# Reading a nanobody's interface with a lysozyme inhibitor

The starting design is a 113-residue nanobody that sits against its target with all three CDR loops and part of its framework. The target is a membrane-bound inhibitor of c-type lysozyme from Alphaproteobacteria.

Target sequence: MRKAGILAIFGALMPLSAAGDVASASARAQQRDFDASMVVRCAQNPGETLVPCEASVARVPPTAAVVVRFPSGFARTLTFSAGDFLRGNATMSGVGRDTDWRLEGGTYHVRVDDQRFEIPEALVTGD

Starting design: QVQLQESGGGLVQAGGSLRLSCAASGNISDIHSMGWYRQAPGKEREFVAAIRRDGRTYYADSVKGRFTISRDNAKNTVYLQMNSLKPEDTAVYYCASGGLRYWGQGTQVTVSS

Co-folded model of the target and the binder:
Amino acid sequence: MRKAGILAIFGALMPLSAAGDVASASARAQQRDFDASMVVRCAQNPGETLVPCEASVARVPPTAAVVVRFPSGFARTLTFSAGDFLRGNATMSGVGRDTDWRLEGGTYHVRVDDQRFEIPEALVTGD
Amino acid sequence: QVQLQESGGGLVQAGGSLRLSCAASGNISDIHSMGWYRQAPGKEREFVAAIRRDGRTYYADSVKGRFTISRDNAKNTVYLQMNSLKPEDTAVYYCASGGLRYWGQGTQVTVSS
Repeated sequence: MRKAGILAIFGALMPLSAAGDVASASARAQQRDFDASMVVRCAQNPGETLVPCEASVARVPPTAAVVVRFPSGFARTLTFSAGDFLRGNATMSGVGRDTDWRLEGGTYHVRVDDQRFEIPEALVTGD
Repeated sequence: QVQLQESGGGLVQAGGSLRLSCAASGNISDIHSMGWYRQAPGKEREFVAAIRRDGRTYYADSVKGRFTISRDNAKNTVYLQMNSLKPEDTAVYYCASGGLRYWGQGTQVTVSS
């Protein structure tokens, strides 16, 4: 009996959602089950000055899901794991998939598409 | 492209110790954190331990005090020292890095009573 022709190495390629702590942190955030909140700086559109935004965090260490609400009422979820930015929440159309980030001076500088965020490291870690 | 290679798994009696290693190769400038997840049959993959480039560590509550994660930045290698092993620690252990973007193929750890 012969298996079909494409051999793939499955053990080295794992979907991010396979980690239980990531799924759990996301679920808590979706249920608004937050551990802390604070004001952060964010900008929704290109060229805008950073403004005060409400950020709330659900932590399932090492993962933190940070929900940032723009003044417009739109919210973006930023997911971190072990100090790395993992992703923004993406729509099925692919909105939210173009990201970049750095950690500098105790602050995460995150871009999701044209949105920009400054997230204190202490909010992510809980320290 | 980053490749992760685990080693050090095996069979050990309860109360014993093992040391897992994970060597990273390729474009390692993208690696800020490295760590370990594990998956027992019929269970979800769960977090074990992680270490950042700056030395900050994270542990699951179930392993805190028994497992120690460490990092040799010169070798781009992360170690998991597992002491006081229990049958409940039996699982495939996966190395992960880069915000869970890169994964090793896993190494089996079996703890017999």

Residues are numbered sequentially along each chain, not by an antibody scheme. All structures and binding effects here come from computation rather than measurement.

In CDR1, H32 rests on target W101 and S33 hydrogen-bonds to target D84, as does the backbone of G99 in CDR3. In CDR2, R52 touches target A82 and forms a salt bridge with target E121, D54 lies near that same negative charge, and Y58 covers target P62 and A82. Framework residues Y37 and F47 meet target A19 and P62, respectively, while R45 and W103 lie against target M14.

Every substitution is in the binder, and each mutant is built from and compared with the best design so far.

## CDR3 and CDR1 near target D84

Is G98F harmful or helpful?

Result: Helpful, the prediction says. G98 in CDR3 only grazes target D84, whereas phenylalanine reaches target L16, S81 and A82, probably filling space that glycine leaves empty. The binder shifts: S33 and W103 gain hydrogen bonds to the backbone of target A82 and M14, respectively, and D54 moves away from target E121, though binder R101 approaches the like-charged target R87. G98F is kept.

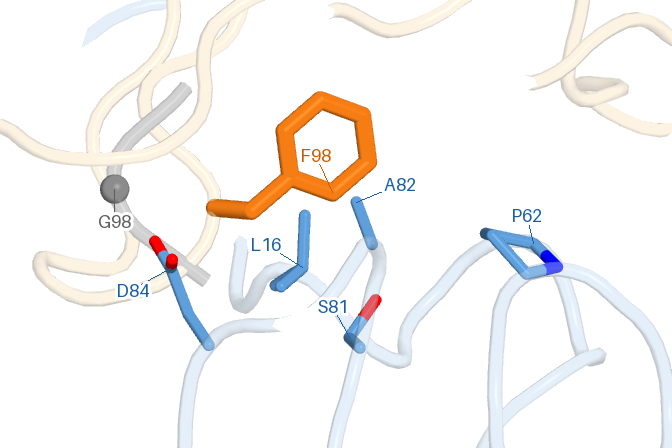
G98F beside target L16, S81, A82 and D84, with the old side chain in gray, the new one in orange and target residues in blue. These views use one predicted model apiece and draw its polar contacts as dashes; the text counts only contacts that most of the models share.

Does H32N weaken the interaction between binder and target?

Result: No, predicted binding is essentially unaffected. This CDR1 position trades histidine's contact with target W101 for an asparagine hydrogen bond to target D84. The exchange appears to be even, and H32 stays.

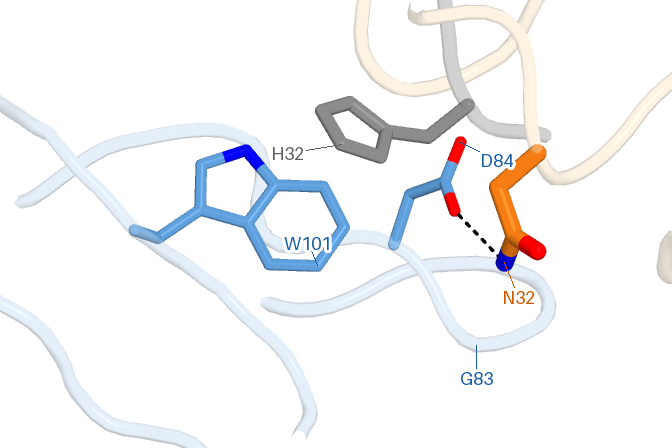
H32N with target G83, D84 and W101.

## The binder's arginines and their neighbours

Is there any binding penalty from R52F/R56K/Y58L?

Result: Yes, a large predicted penalty, and no reliable binding position emerges. Before these CDR2 substitutions, R52 pairs with target E121, R56 lies on target T125 and pairs with D127, and Y58 touches target A82. Losing one charge, shortening another and removing the tyrosine ring could each contribute, but this mutant cannot separate them.

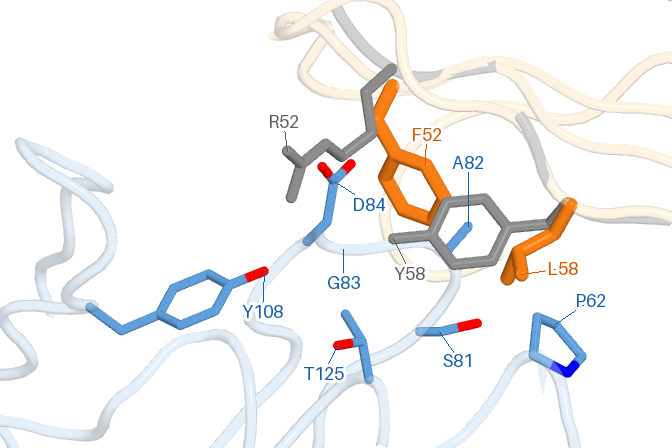
Y58L and R52F laid onto the earlier design's pose, near target P62, A82 and Y108.

Is S33N/R52Y/R101G harmful or helpful?

Result: Very harmful in the model, which cannot place the binder with confidence. The small S33 had fitted against target A82 and D84, hydrogen-bonding to both, and tyrosine cannot reproduce R52's salt bridge to target E121. Any relief from removing binder R101's charge near target R87 seems outweighed, though no single substitution can be blamed.

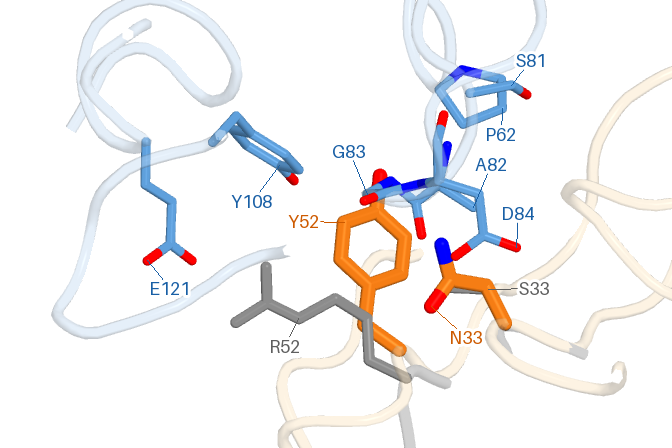
R52Y and S33N laid onto the earlier design's pose, near target A82, D84 and E121.

Does R101K weaken the interaction?

Result: Yes, it is predicted to weaken it. Lysine at this CDR3 position keeps a positive charge near target R87, just as arginine does. The contacts do not explain the loss, and R101 stays.

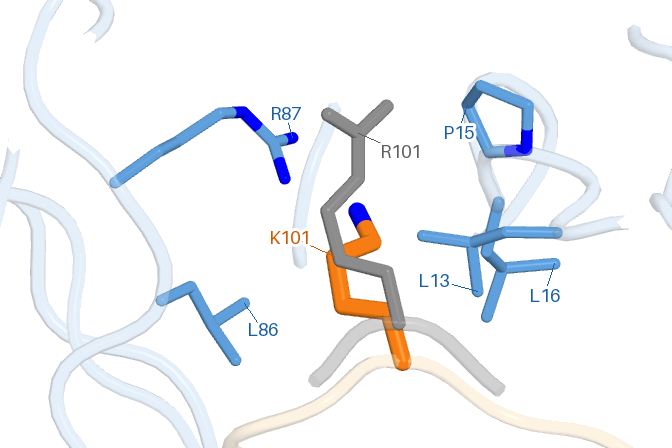
R101K with target L16, L86 and R87.

## Where CDR3 and CDR2 meet the target's 81–84 stretch

Does G99P carry a binding penalty?

Result: Yes, a heavy one is predicted, with no dependable pose. G99 hydrogen-bonds through its backbone to target D84. Proline locks the backbone and lacks an amide hydrogen, so it may keep CDR3 from taking a suitable shape.

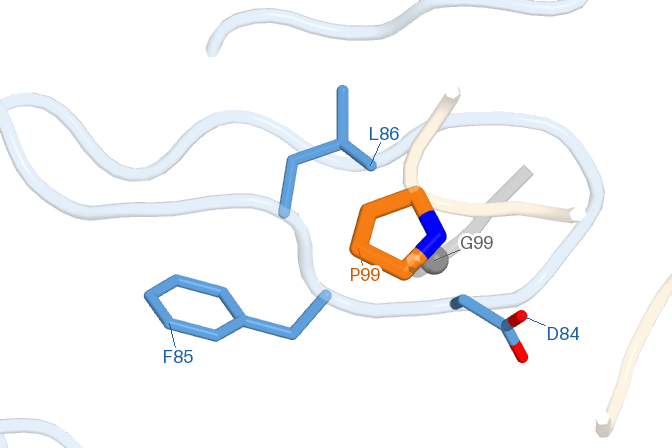
G99P with target D84, F85 and L86.

Is F98M harmful or helpful?

Result: Helpful, as modelled. Methionine keeps phenylalanine's contacts with target S81 and A82 but gives up L16. The binder resettles, bringing Y58 onto target P62 and breaking W103's hydrogen bond to target M14. A flexible nonpolar chain may fit here more easily than a rigid ring. M98 is carried forward.

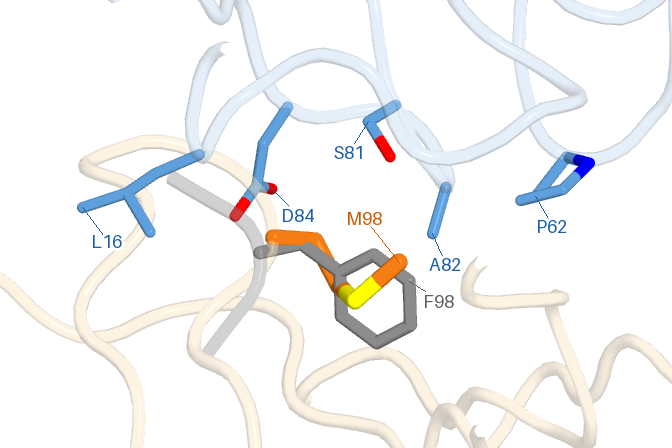
F98M with target L16, P62, S81 and A82.

Does H32N/M98F/G99V weaken the interaction?

Result: Yes, predicted binding falls sharply. N32 exchanges target W101 for a hydrogen bond to target D84. F98 adds contact with that aspartate, and V99 keeps its backbone bond there while pressing on target D84 and W101. The binder shifts, and R52 leaves target A82. Crowding around the aspartate is plausible, but the added contacts do not establish a cause.

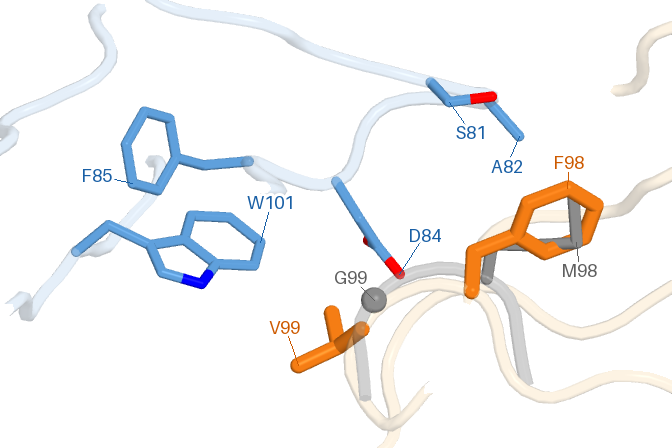
M98F and G99V near target S81, D84 and W101, with the old binder laid onto the new pose.

Is there any penalty from R52K?

Result: Yes, a severe one in the prediction, which finds no trustworthy pose. R52 had touched target A82 and paired with target E121. Lysine retains the charge, so arginine's longer reach and broad hydrogen-bonding tip probably matter too.

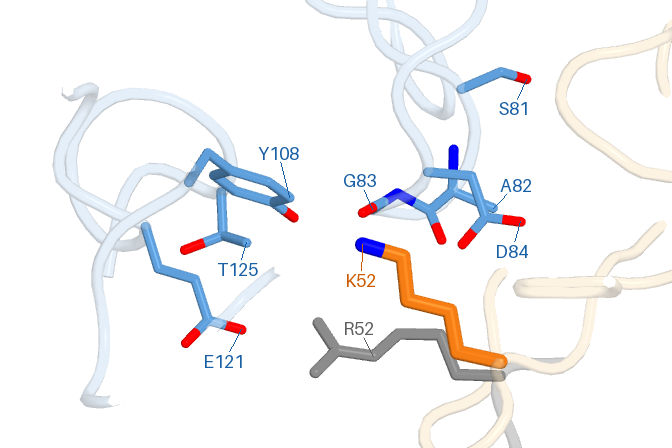
R52K laid onto the earlier design's pose, near target A82, Y108 and E121.

Is G99Y harmful or helpful?

Result: Strongly harmful, by prediction. Tyrosine preserves the backbone bond to target D84 and adds side-chain contact with it. However, the binder moves, Y58 loses target P62 and M98 loses target S81. The large ring seems to fit only at the expense of other contacts.

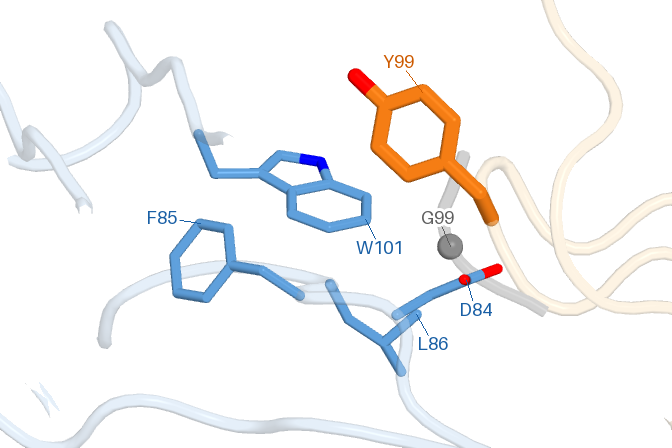
G99Y with target D84, L86 and W101.

## CDR2 and the flank of CDR3

Does R56N weaken the interaction?

Result: Yes, greatly, according to the model, and the binder's placement becomes uncertain. R56 lies along target T125 and forms a salt bridge with target D127. Short, neutral asparagine cannot supply that charge and probably lacks the reach.

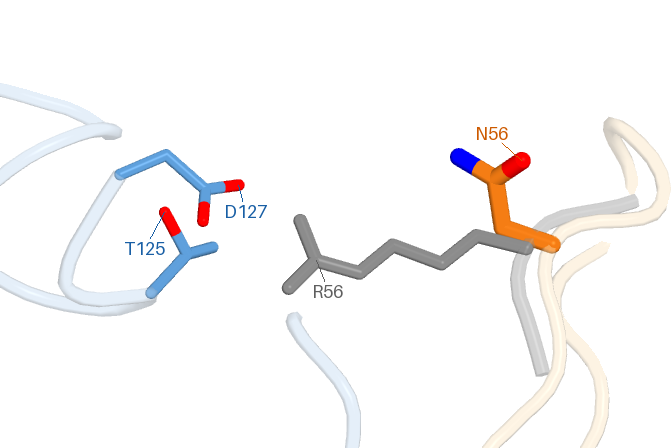
R56N laid onto the earlier design's pose, near target T125 and D127.

Does Y58W bring a binding penalty?

Result: None is predicted, and no bonus either. The larger ring keeps target P62 and A82 and adds G83. As the binder shifts, R56 hydrogen-bonds to target T125, M98's backbone bonds to target S81, and L100 meets target L86. Meanwhile R52 loses target A82 and G99 loses its bond to target D84. Gains and losses appear to cancel, so Y58 stays.

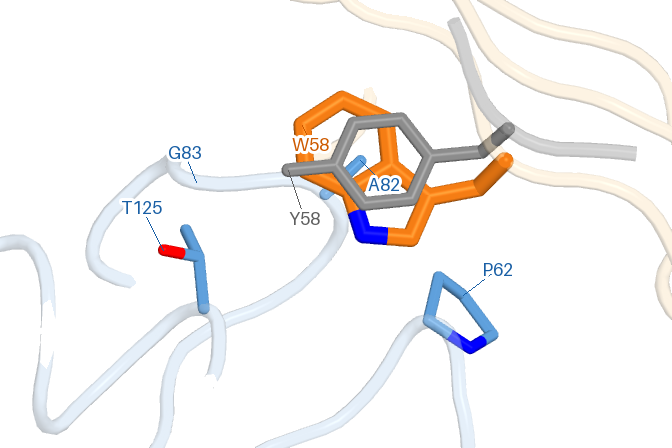
Y58W with target P62, A82 and G83.

Is R101K harmful or helpful with M98 in place?

Result: Harmful, the computation suggests. In this design, binder R101 hydrogen-bonds to target S81 and rests on target L86, while lysine finds no lasting partner. The binder also shifts, gaining M98's backbone bond to target S81 but losing G99's to target D84. The missing arginine contacts may account for the drop.

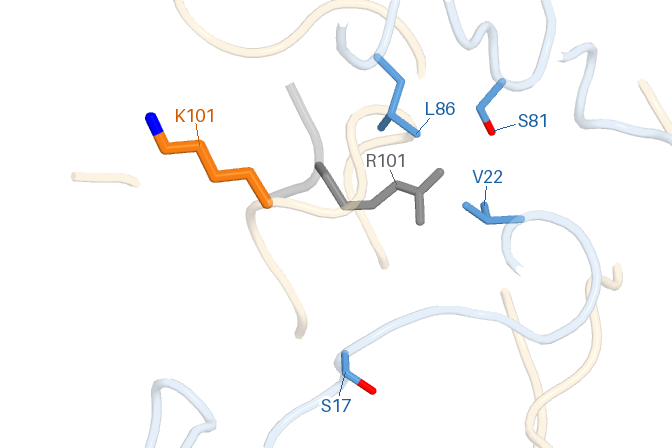
R101K with target S17, V22, S81 and L86.

Does A50W weaken the interaction?

Result: Yes, the predicted loss is large, and no convincing pose remains. A50 in CDR2 only brushes target A82. A light contact need not mean spare room, and tryptophan is probably too bulky for the gap.

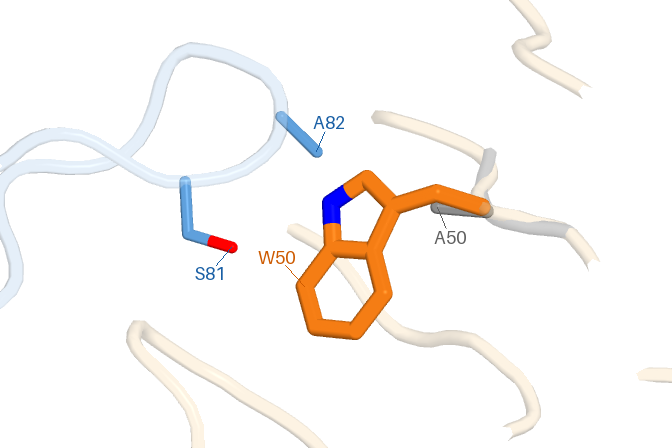
A50W laid onto the earlier design's pose, near target S81 and A82.

## Across the three loops

Is there any binding penalty from H32N/Y58W/G99V?

Result: None; the prediction shows a bonus. N32 leaves target W101 to sit against and hydrogen-bond with target D84. W58 extends its contact to target G83, and V99 exchanges the backbone bond to target D84 for nonpolar contact with target L86. In the shifted pose, F47 gains target P61, and M98 gains target P62 and a backbone bond to S81. Y37 loses a hydrogen bond to target D21, and R52 leaves target A82.

H32N and Y58W were each neutral alone, and H32N/G99V fared badly alongside F98 and Y58, so the benefit appears to depend on the combination. All three substitutions are kept.

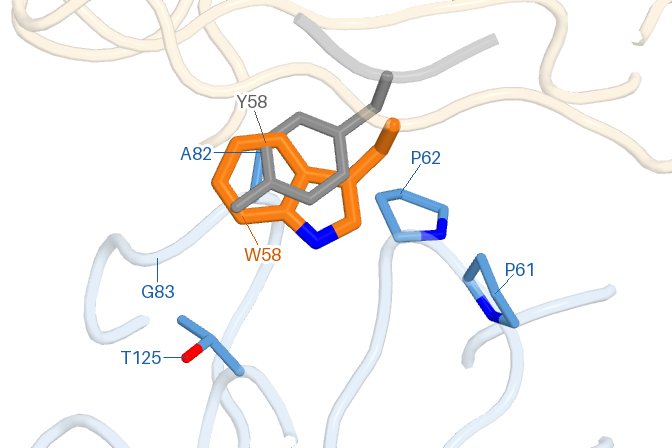
Y58W with target P61, P62, A82 and G83.

Is S33Y/R56Q/M98Y harmful or helpful?

Result: Very harmful in the prediction, and the binder docks differently. Y33 abandons serine's hydrogen bonds to target A82 and D84 and lands on target R59 and P61. Q56 holds neither target T125 nor D127. Y98 leaves target S81 and A82 for P61 and T125, keeping P62. Added bulk and a lost charge could both be responsible.

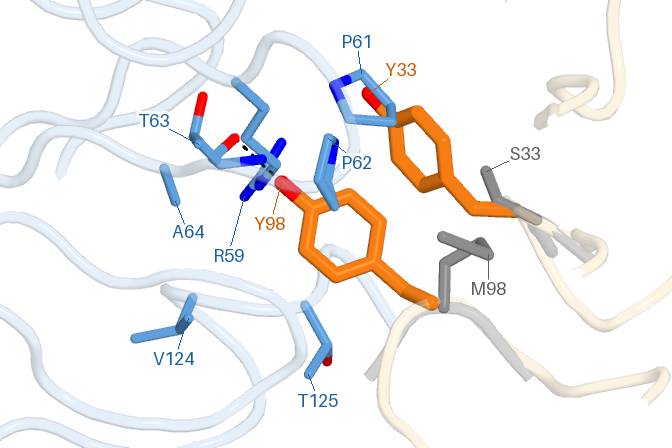
M98Y and S33Y near target R59, P61, P62 and T125, with the old binder laid onto the new pose.

Does I28T weaken the interaction?

Result: No, modelled binding is about the same. Neither isoleucine nor threonine at this CDR1 position holds a lasting contact with the target, which likely explains the tolerance. Binder R45 picks up target M14 without evident benefit, and I28 stays.

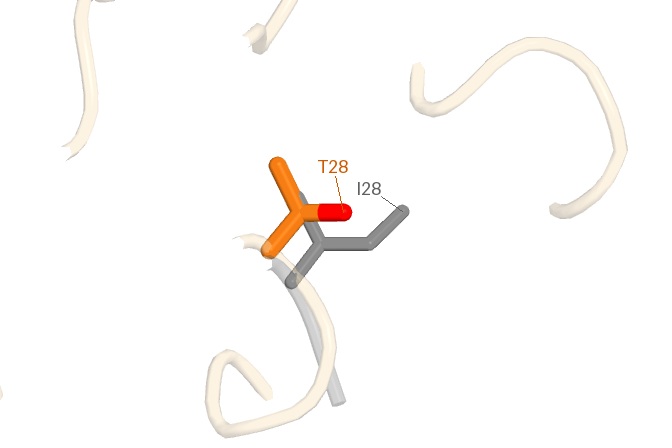
I28T, with no target residue close enough to be drawn.

Does R52K carry a penalty in the design with N32, W58 and V99?

Result: Yes, again a large predicted penalty, with no credible pose. Here R52 hydrogen-bonds to target Y108 as well as pairing with target E121. Lysine's shorter chain and compact tip seem unable to stand in for arginine.

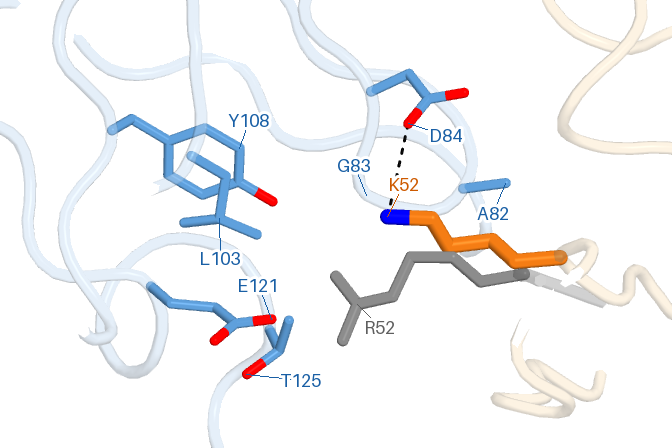
R52K with target A82, Y108 and E121.

Is R101K harmful or helpful in this same design?

Result: Neither, as far as the prediction shows. Binder R101 now has no persistent target contact, and lysine makes none either. The choice seems to matter only in poses that bring this position close to the target. R101 stays.

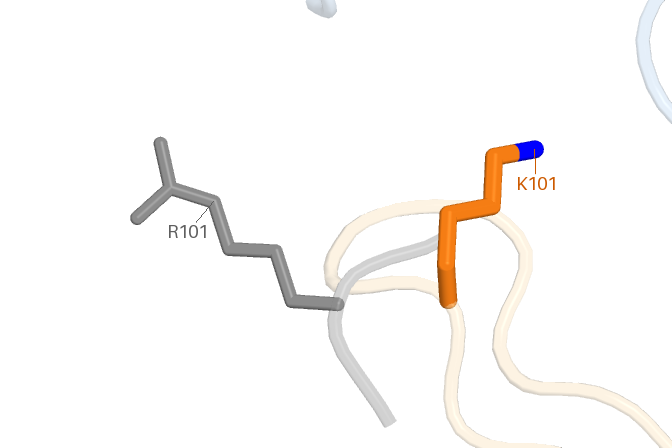
R101K, with no target residue near enough to be shown.

## What this target wants from a binder

The best design overall carries H32N/Y58W/G98M/G99V relative to the start. It is predicted to bind far better than the starting design, with a confidently modelled interface.

Final design: QVQLQESGGGLVQAGGSLRLSCAASGNISDINSMGWYRQAPGKEREFVAAIRRDGRTWYADSVKGRFTISRDNAKNTVYLQMNSLKPEDTAVYYCASMVLRYWGQGTQVTVSS

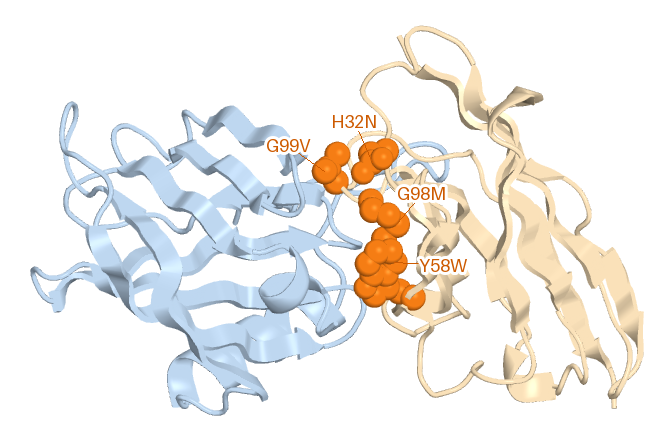
The whole final complex, with the target in pale blue, the binder in pale orange and the side chains that differ from the start as orange spheres.

The predictions favor arginine at binder positions 52 and 56, facing target E121 and D127. Lysine is a poor substitute at 52, as is asparagine at 56. Around target D84 they favor small hydrogen-bonding side chains, N32 and S33, although S33 was only ever changed together with other residues.

They also favor covering target P62 and the S81–G83 stretch, with an aromatic ring at binder position 58 and a nonpolar side chain at 98, where methionine does better than phenylalanine and phenylalanine better than glycine. V99 suits target L86 in the company of N32, W58 and M98. Framework residues Y37, F47 and W103 complete the interface at target A19, P61/P62 and L16, respectively.

The predictions argue against bulk at binder position 50, proline or tyrosine at 99, and lysine at 101 when that position lies near the target. Because small shifts in pose change what each side chain touches, a substitution is best judged together with its neighbours.